The target is a pentapeptide repeat protein from Alistipes.

Target sequence: MEQSASPAIAPPRLPPESGAPAGSAVLVPVGEIEGLSFRGVALPSEDCSRLSVQGCRFSGCRLGGAVFRGSRFTDVLFRNCDLSVADLQGASFFRVRFEECKIAGAGFAETTLQHVVFGHCKGEFVNFSRSRLRSVRFAGAQLRGGFFDGCRFERVVFSQCGLVTADFSGTRLAGISFADSDIRCIRLREVVSPELKGLRVSPEQAVGLARLLGVEIGE

Starting minibinder sequence: GDDEEIEELFAELVEMLANGAPKKDVLEQMLKIMDRLEAKGVSDEILNKAYILLQKLWKAYDNGKFDEDKARKEVKKFIKEIKKDLKK

In silico complex, binder last:
Amino acid sequence: MEQSASPAIAPPRLPPESGAPAGSAVLVPVGEIEGLSFRGVALPSEDCSRLSVQGCRFSGCRLGGAVFRGSRFTDVLFRNCDLSVADLQGASFFRVRFEECKIAGAGFAETTLQHVVFGHCKGEFVNFSRSRLRSVRFAGAQLRGGFFDGCRFERVVFSQCGLVTADFSGTRLAGISFADSDIRCIRLREVVSPELKGLRVSPEQAVGLARLLGVEIGE
Amino acid sequence: GDDEEIEELFAELVEMLANGAPKKDVLEQMLKIMDRLEAKGVSDEILNKAYILLQKLWKAYDNGKFDEDKARKEVKKFIKEIKKDLKK
């Protein structure tokens, strides 16, 4: 039996769904929301800045373009929700799951995430610029063109993700796992040296050059 | 031809950006462009360049720093590369 080498990601602490009271069709733009289940709620472009959400479920909700700047999410599950182009800048997430959500173009800039899973999300061009991610997993996520520049990563895993052209400029990747993910053409700070431009190499020589960048060659 | 469709989609994107279209509409147009490029079987090199161009446009727009003249020049340059690729 293999023990996990990655840190455990704590799940959201939620009451049984069958006993959770239904949330209103409209979120209150200021205030605290606790212990509610929102099913199929539509919230187009409504300003919900600095909202405090604890112990809530969002299922099938249409939150595209919603403004959640500086909001706090603790013990929350988003399942099958549309959060495309939502503005989450400066928000914090503690024990949160995003399952089968659309987060394409969503703005997670300058956020703090701890114990968060993004499972099977569609997140092309998602923006995590300058965010702090601790104990976060992206599993089966479509993250092509995503922005992960200037981040602080601690115990972050990308498994079976599409990361083609994703921008990791200024983000330290030591200890980060990209297992079975497509990392073609990811952007890194100072990867291209003028001395190397145009240099022809064999695949074997390319591996040797990668070691000059501090890359460890794995199996 | 096929290059005319892509050129029109990019022209529409630039007009949307110049006119301050909602970000959701802009994103949908960008994803449509990528779907159409993939469907036309353009080379991986061209597809990756498209992603990079769209990343630049999106980040500038999202940050309120969109420069229309710069964007039009970059799109025009990219369209020339697509026309060469599609003629092969």

Every structure and effect described here comes from computational prediction, not from measurement.

## Variant 1: positions 55 and 59

Variant p.Gln55Trp + p.Lys59Arg is predicted to be a badly compromised binder. In the parent (the best design so far, here the starting one), Gln55 on helix 3 hydrogen-bonds to the backbone of target Gly145 and Thr165, while Lys59 forms a salt bridge with target Asp149. Trp55 keeps only a contact with target Phe147, and Arg59 finds no stable partner. Losing these polar anchors probably explains the drop.

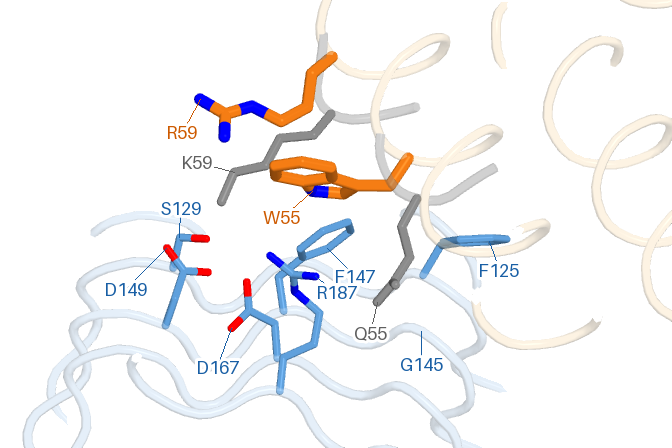
Swaps p.Gln55Trp + p.Lys59Arg near target Gly145, Phe147 and Asp149, with old side chains gray, new ones orange and target residues blue. Each close-up shows one of several predicted models, with close polar atoms joined by dashes; some don't hold up in repeat predictions, and the text doesn't count them.

## Variant 2: positions 31 and 44

Due to p.Leu31Arg + p.Asp44Tyr, the modelled interaction is undermined. Leu31 on helix 2 rests against target Glu124 and Phe125, whereas Arg31 only grazes Glu124 and Arg144. Tyr44 still touches target Arg184 but cannot form the salt bridge that Asp44 makes. Either loss could be responsible.

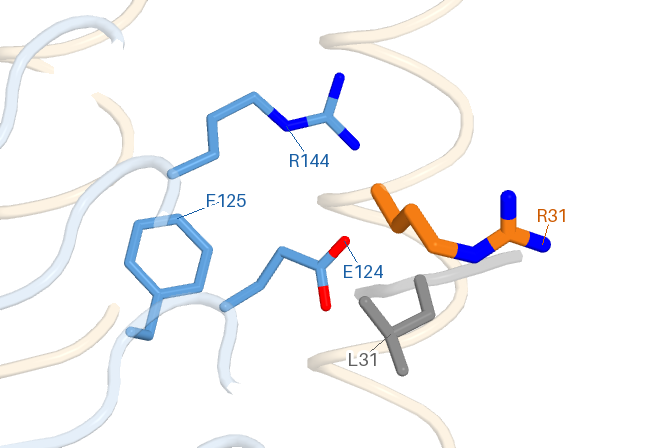
Swap p.Leu31Arg beside target Glu124, Phe125 and Arg144.

## Variant 3: positions 27 and 55

Introducing p.Leu27Phe + p.Gln55Phe sharply decreases predicted affinity, and no reliable binding geometry emerges. The parent's Leu27 lies against target Val85, Ala104 and Gly105, where a ring may fit poorly. Phe55, meanwhile, has no polar group to replace the hydrogen bonds of glutamine.

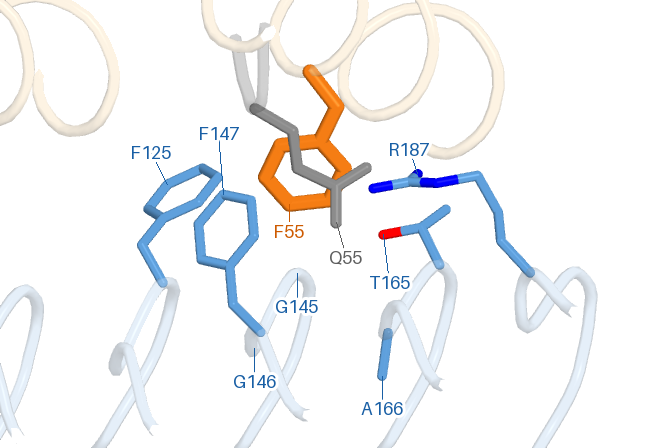
Swap p.Gln55Phe among target Phe125, Gly145, Phe147 and Thr165.

## Variant 4: positions 23 and 51

Variant p.Lys23Trp + p.Tyr51Phe behaves as an improved binder in the prediction and becomes the parent. On helix 2, Trp23 extends the lysine's contact with target Val85 to Ala86 and Asp87. On helix 3, Phe51 keeps the tyrosine's contacts with target Phe125, Arg144 and Thr165 and adds Glu124 and Gly145. Broader packing plausibly outweighs the lost salt bridge between binder Lys24 and target Asp82, though neither swap can take the credit alone.

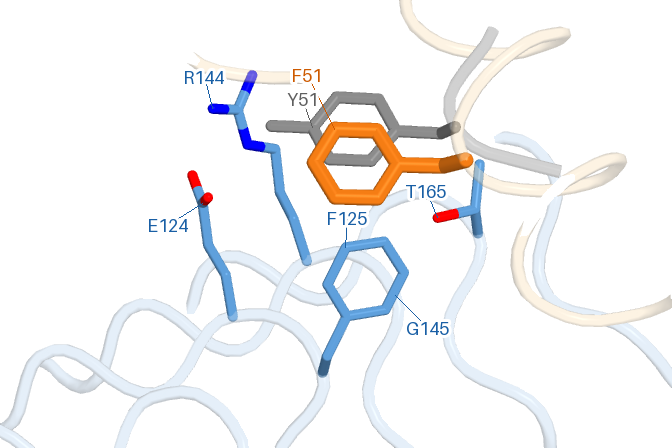
Swap p.Tyr51Phe with target Glu124, Phe125, Arg144, Gly145 and Thr165.

## Variant 5: positions 3 and 70

Due to p.Asp3Ala + p.Lys70Glu, the predicted interaction is severely undermined. Neither position, one in a loop and one on helix 4, touches the target consistently before or after. Binder Trp23, Leu31 and Phe51 each lose some packing, but the contacts do not explain why these remote swaps cost so much.

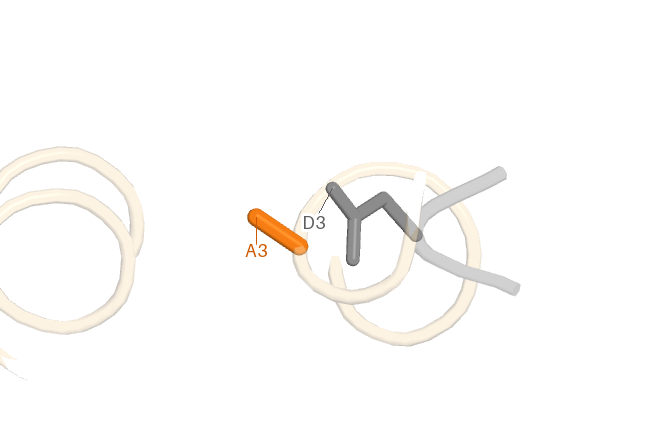
Swap p.Asp3Ala, with no target residue close enough to show.

## Variant 6: positions 31 and 51

Introducing p.Leu31Tyr + p.Phe51Arg greatly lowers the expected affinity, leaving the binder's placement uncertain. In the parent, both positions pack against target Glu124 and Phe125. Tyrosine may be too bulky at 31, and Arg51 would put a positive charge next to target Arg144.

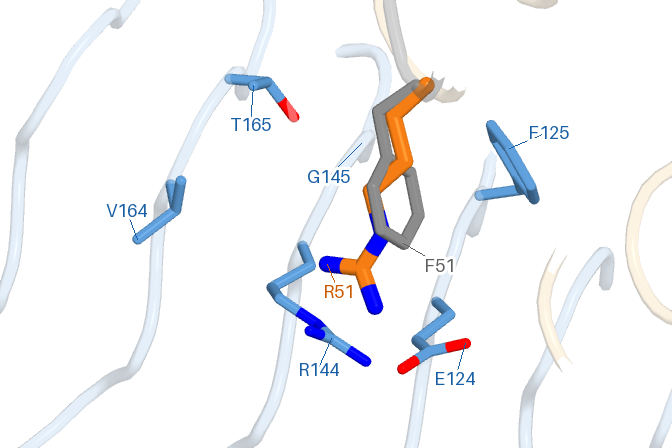
Swap p.Phe51Arg laid onto the parent's pose, near target Glu124, Phe125 and Arg144.

## Variant 7: positions 31 and 55

Variant p.Leu31Phe + p.Gln55Leu is modelled as a much poorer binder, with no dependable docked arrangement. In the current parent, Gln55 hydrogen-bonds to target Arg187 as well as to the backbone of Gly145 and Thr165. Leucine is similar in size, but its side chain can make none of these bonds. The larger ring at 31 may add to the damage.

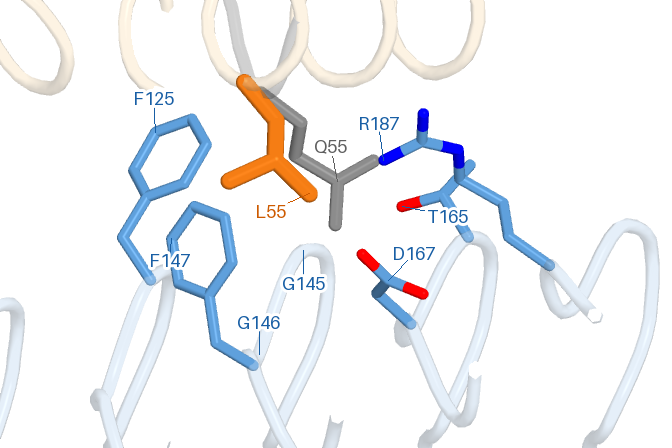
Swap p.Gln55Leu laid onto the parent's pose, near target Gly145, Thr165 and Arg187.

## Variant 8: positions 30 and 55

With p.Met30Trp + p.Gln55Lys, the computed interaction weakens drastically and the complex is poorly defined. Trp30 replaces a flexible side chain touching target Phe125 with a large, rigid one. Lysine is polar, but unlike glutamine it cannot accept hydrogen bonds, and target Arg187 may repel it.

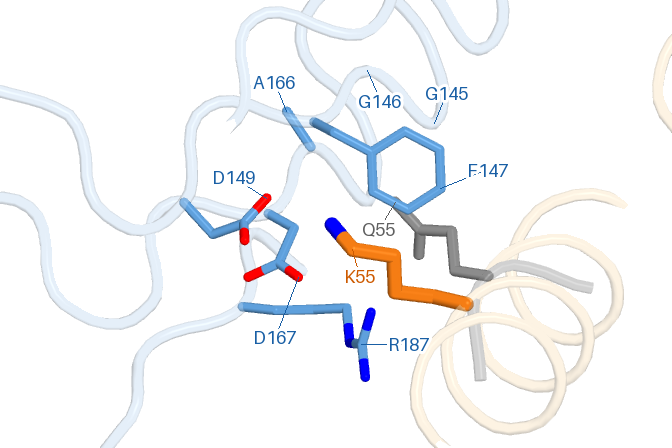
Swap p.Gln55Lys laid onto the parent's pose, near target Gly145, Phe147 and Arg187.

## Variant 9: positions 31 and 55

Introducing p.Leu31Phe + p.Gln55Trp strongly reduces predicted affinity, again without a trustworthy placement. The outcome resembles variant 7, but since both carry Phe31, the comparison cannot separate crowding near target Phe125 from loss of the binder's Gln55 hydrogen bonds.

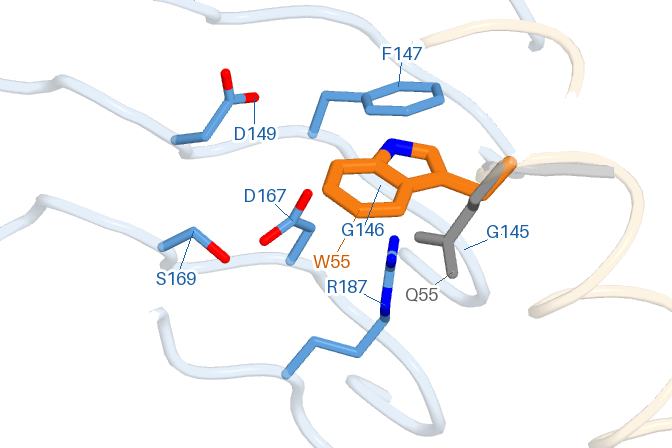
Swap p.Gln55Trp laid onto the parent's pose, near target Gly145, Phe147 and Arg187.

## Variant 10: positions 55 and 58

Variant p.Gln55Thr + p.Trp58Gln is expected to bind far less well. Thr55 retains the hydrogen bond to target Arg187 but loses those to the backbone, probably because it is too short. Gln58 still touches target Phe147, though without an aromatic face. Polarity alone does not appear sufficient at 55.

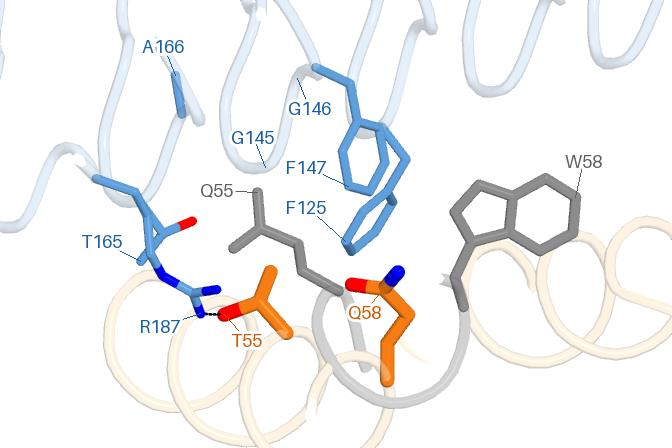
Swaps p.Gln55Thr + p.Trp58Gln near target Gly145, Phe147, Thr165 and Arg187.

## Variant 11: positions 28 and 59

Under p.Glu28Tyr + p.Lys59Leu, the modelled interaction is essentially undisturbed, and the parent stays. Tyr28 contacts target Val85, as the glutamate does. Leu59 remains against target Phe147 but gives up the salt bridge to Asp149 and a hydrogen bond to Ser129. Those bonds may be dispensable, or Tyr28 may compensate for them.

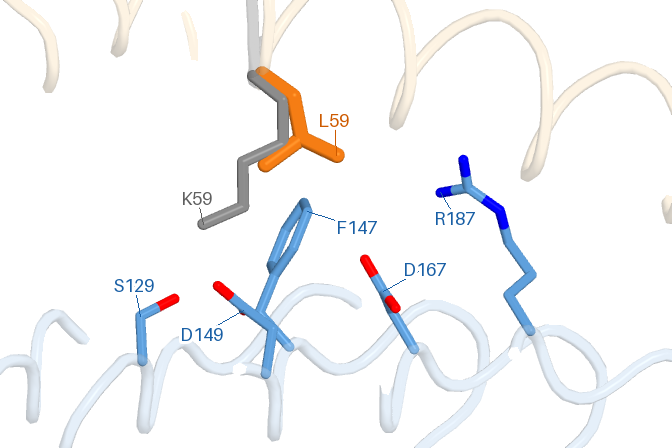
Swap p.Lys59Leu near target Ser129, Phe147 and Asp149.

## Variant 12: positions 23 and 56

Introducing p.Trp23Lys + p.Lys56Asp decreases the computed affinity. Restoring Lys23 shrinks that position's footprint to target Val85. Asp56 forms a salt bridge with target Arg187, which Lys56 hardly reaches. Even an attractive new charge pair does not guarantee a better interface overall.

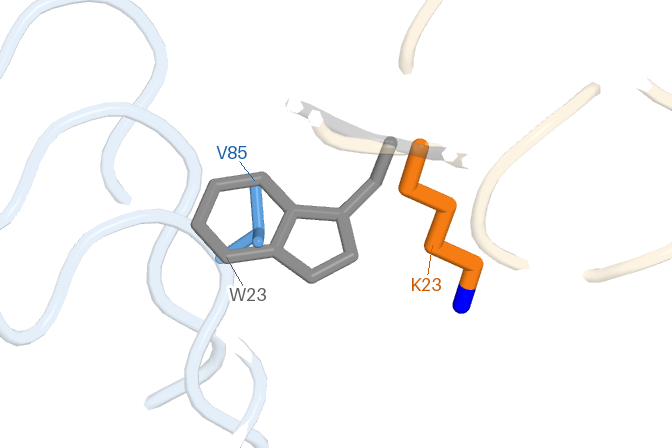
Swap p.Trp23Lys at target Val85, with the old binder laid onto the new pose.

## Variant 13: positions 31 and 52

Variant p.Leu31Ala + p.Ile52Met comes out of the prediction as a heavily compromised binder. Ala31 makes a backbone hydrogen bond to target Arg144 but loses the leucine's packing against Ala104, Glu124 and Phe125. Met52 gives up the isoleucine's contact with target Thr165 and merely brushes Arg187. Reduced packing at both sites is a likely cause.

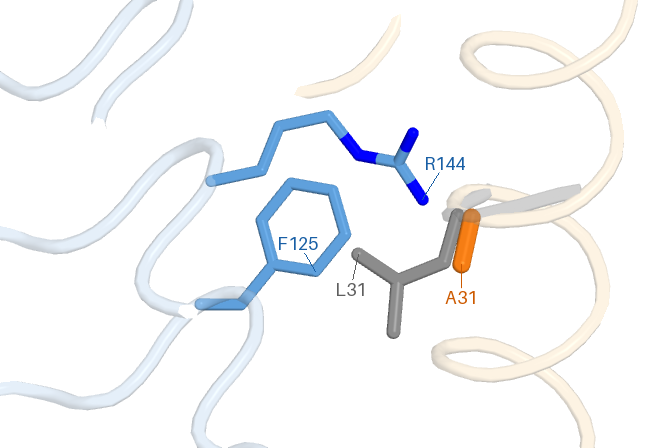
Swap p.Leu31Ala near target Phe125 and Arg144, with the old binder laid onto the new pose.

## Variant 14: positions 28 and 47

Due to p.Glu28Leu + p.Leu47Met, the predicted interaction is reinforced, and this variant becomes the parent. Leu28 offers target Val85 a hydrophobic partner in place of a charged one. Met47 lightly touches target Arg144, whereas Leu47 has no lasting contact. An unfavorable approach between binder Glu38 and target Glu124 also disappears. Any of these could contribute.

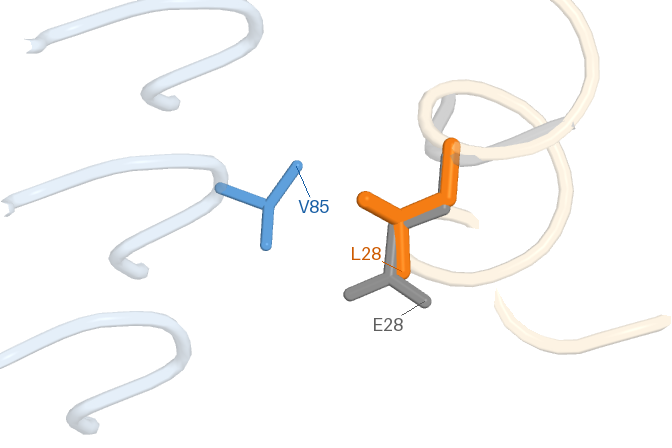
Swap p.Glu28Leu beside target Val85.

## Variant 15: positions 28 and 36

Introducing p.Leu28Asp + p.Arg36Glu greatly decreases predicted affinity. Short, charged Asp28 loses contact with target Val85, which glutamate, tyrosine and leucine all reach. Binder Lys24 also loses its hydrogen bond to the backbone of target Gly65. Position 36 stays out of contact, although its charge reversal could act indirectly.

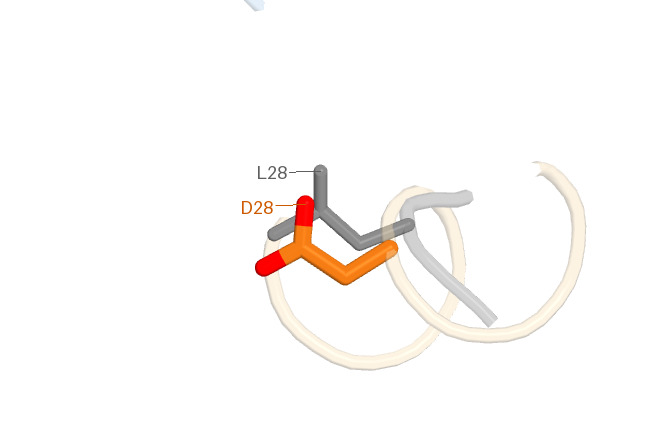
Swap p.Leu28Asp, with the old binder laid onto the new pose and no target residue close enough to show.

## Variant 16: positions 23 and 58

Variant p.Trp23Lys + p.Trp58Phe is predicted to be roughly equivalent to the parent, which is retained. Lys23 leaves target Val85 and Asp87 and only skims Gln89. Phe58 preserves the aromatic contact with target Phe147, and binder Lys59 regains its hydrogen bond to target Ser129. Trp23 therefore looks nonessential here, which cautions against crediting it for variant 4 or blaming its loss for variant 12.

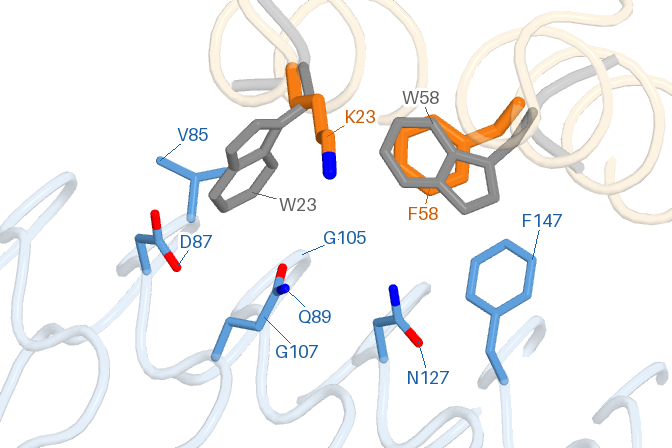
Swaps p.Trp23Lys + p.Trp58Phe near target Val85, Asp87, Gln89 and Phe147.

## What the target asks of a binder

The best design is variant 14, carrying p.Lys23Trp + p.Glu28Leu + p.Leu47Met + p.Tyr51Phe. It is predicted to bind far better than the starting design, with a confidently modelled interface.

Final sequence: GDDEEIEELFAELVEMLANGAPWKDVLLQMLKIMDRLEAKGVSDEIMNKAFILLQKLWKAYDNGKFDEDKARKEVKKFIKEIKKDLKK

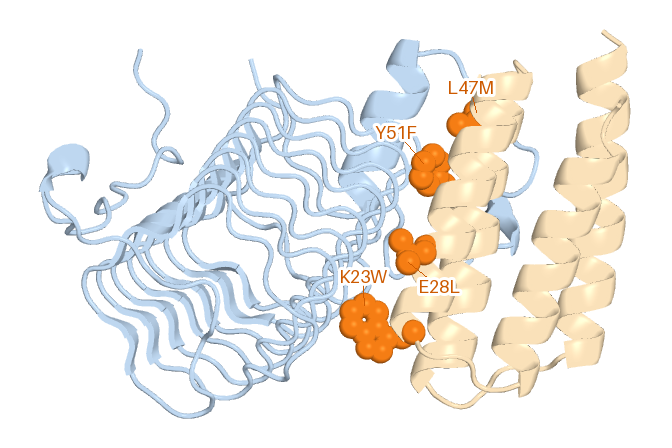
The final complex, with the target pale blue, the binder pale orange and side chains that differ from the start shown as orange spheres.

The predictions favor a binder that lays helices 2 and 3 across the target's loops. Binder Met30, Leu31, Met34, Phe51 and Leu54 form a hydrophobic cluster around target Phe125, and Ile52 covers target Thr165. Within that cluster, leucine is preferred at 31, where every variant with a larger, smaller or charged residue fares worse. At 55 the preference is for glutamine, which has the reach and the amide to hydrogen-bond to the backbone of target Gly145 and Thr165. Both lessons are inferences from paired swaps.

Toward the edges, the predictions favor leucine at binder position 28 against target Val85 and an aromatic ring at 58 against target Phe147. Binder positions 23 and 59 appear more forgiving. They argue against replacing binder Gln55 or Leu31, placing arginine at 51 or aspartate at 28, and assuming that charge changes away from the interface are harmless.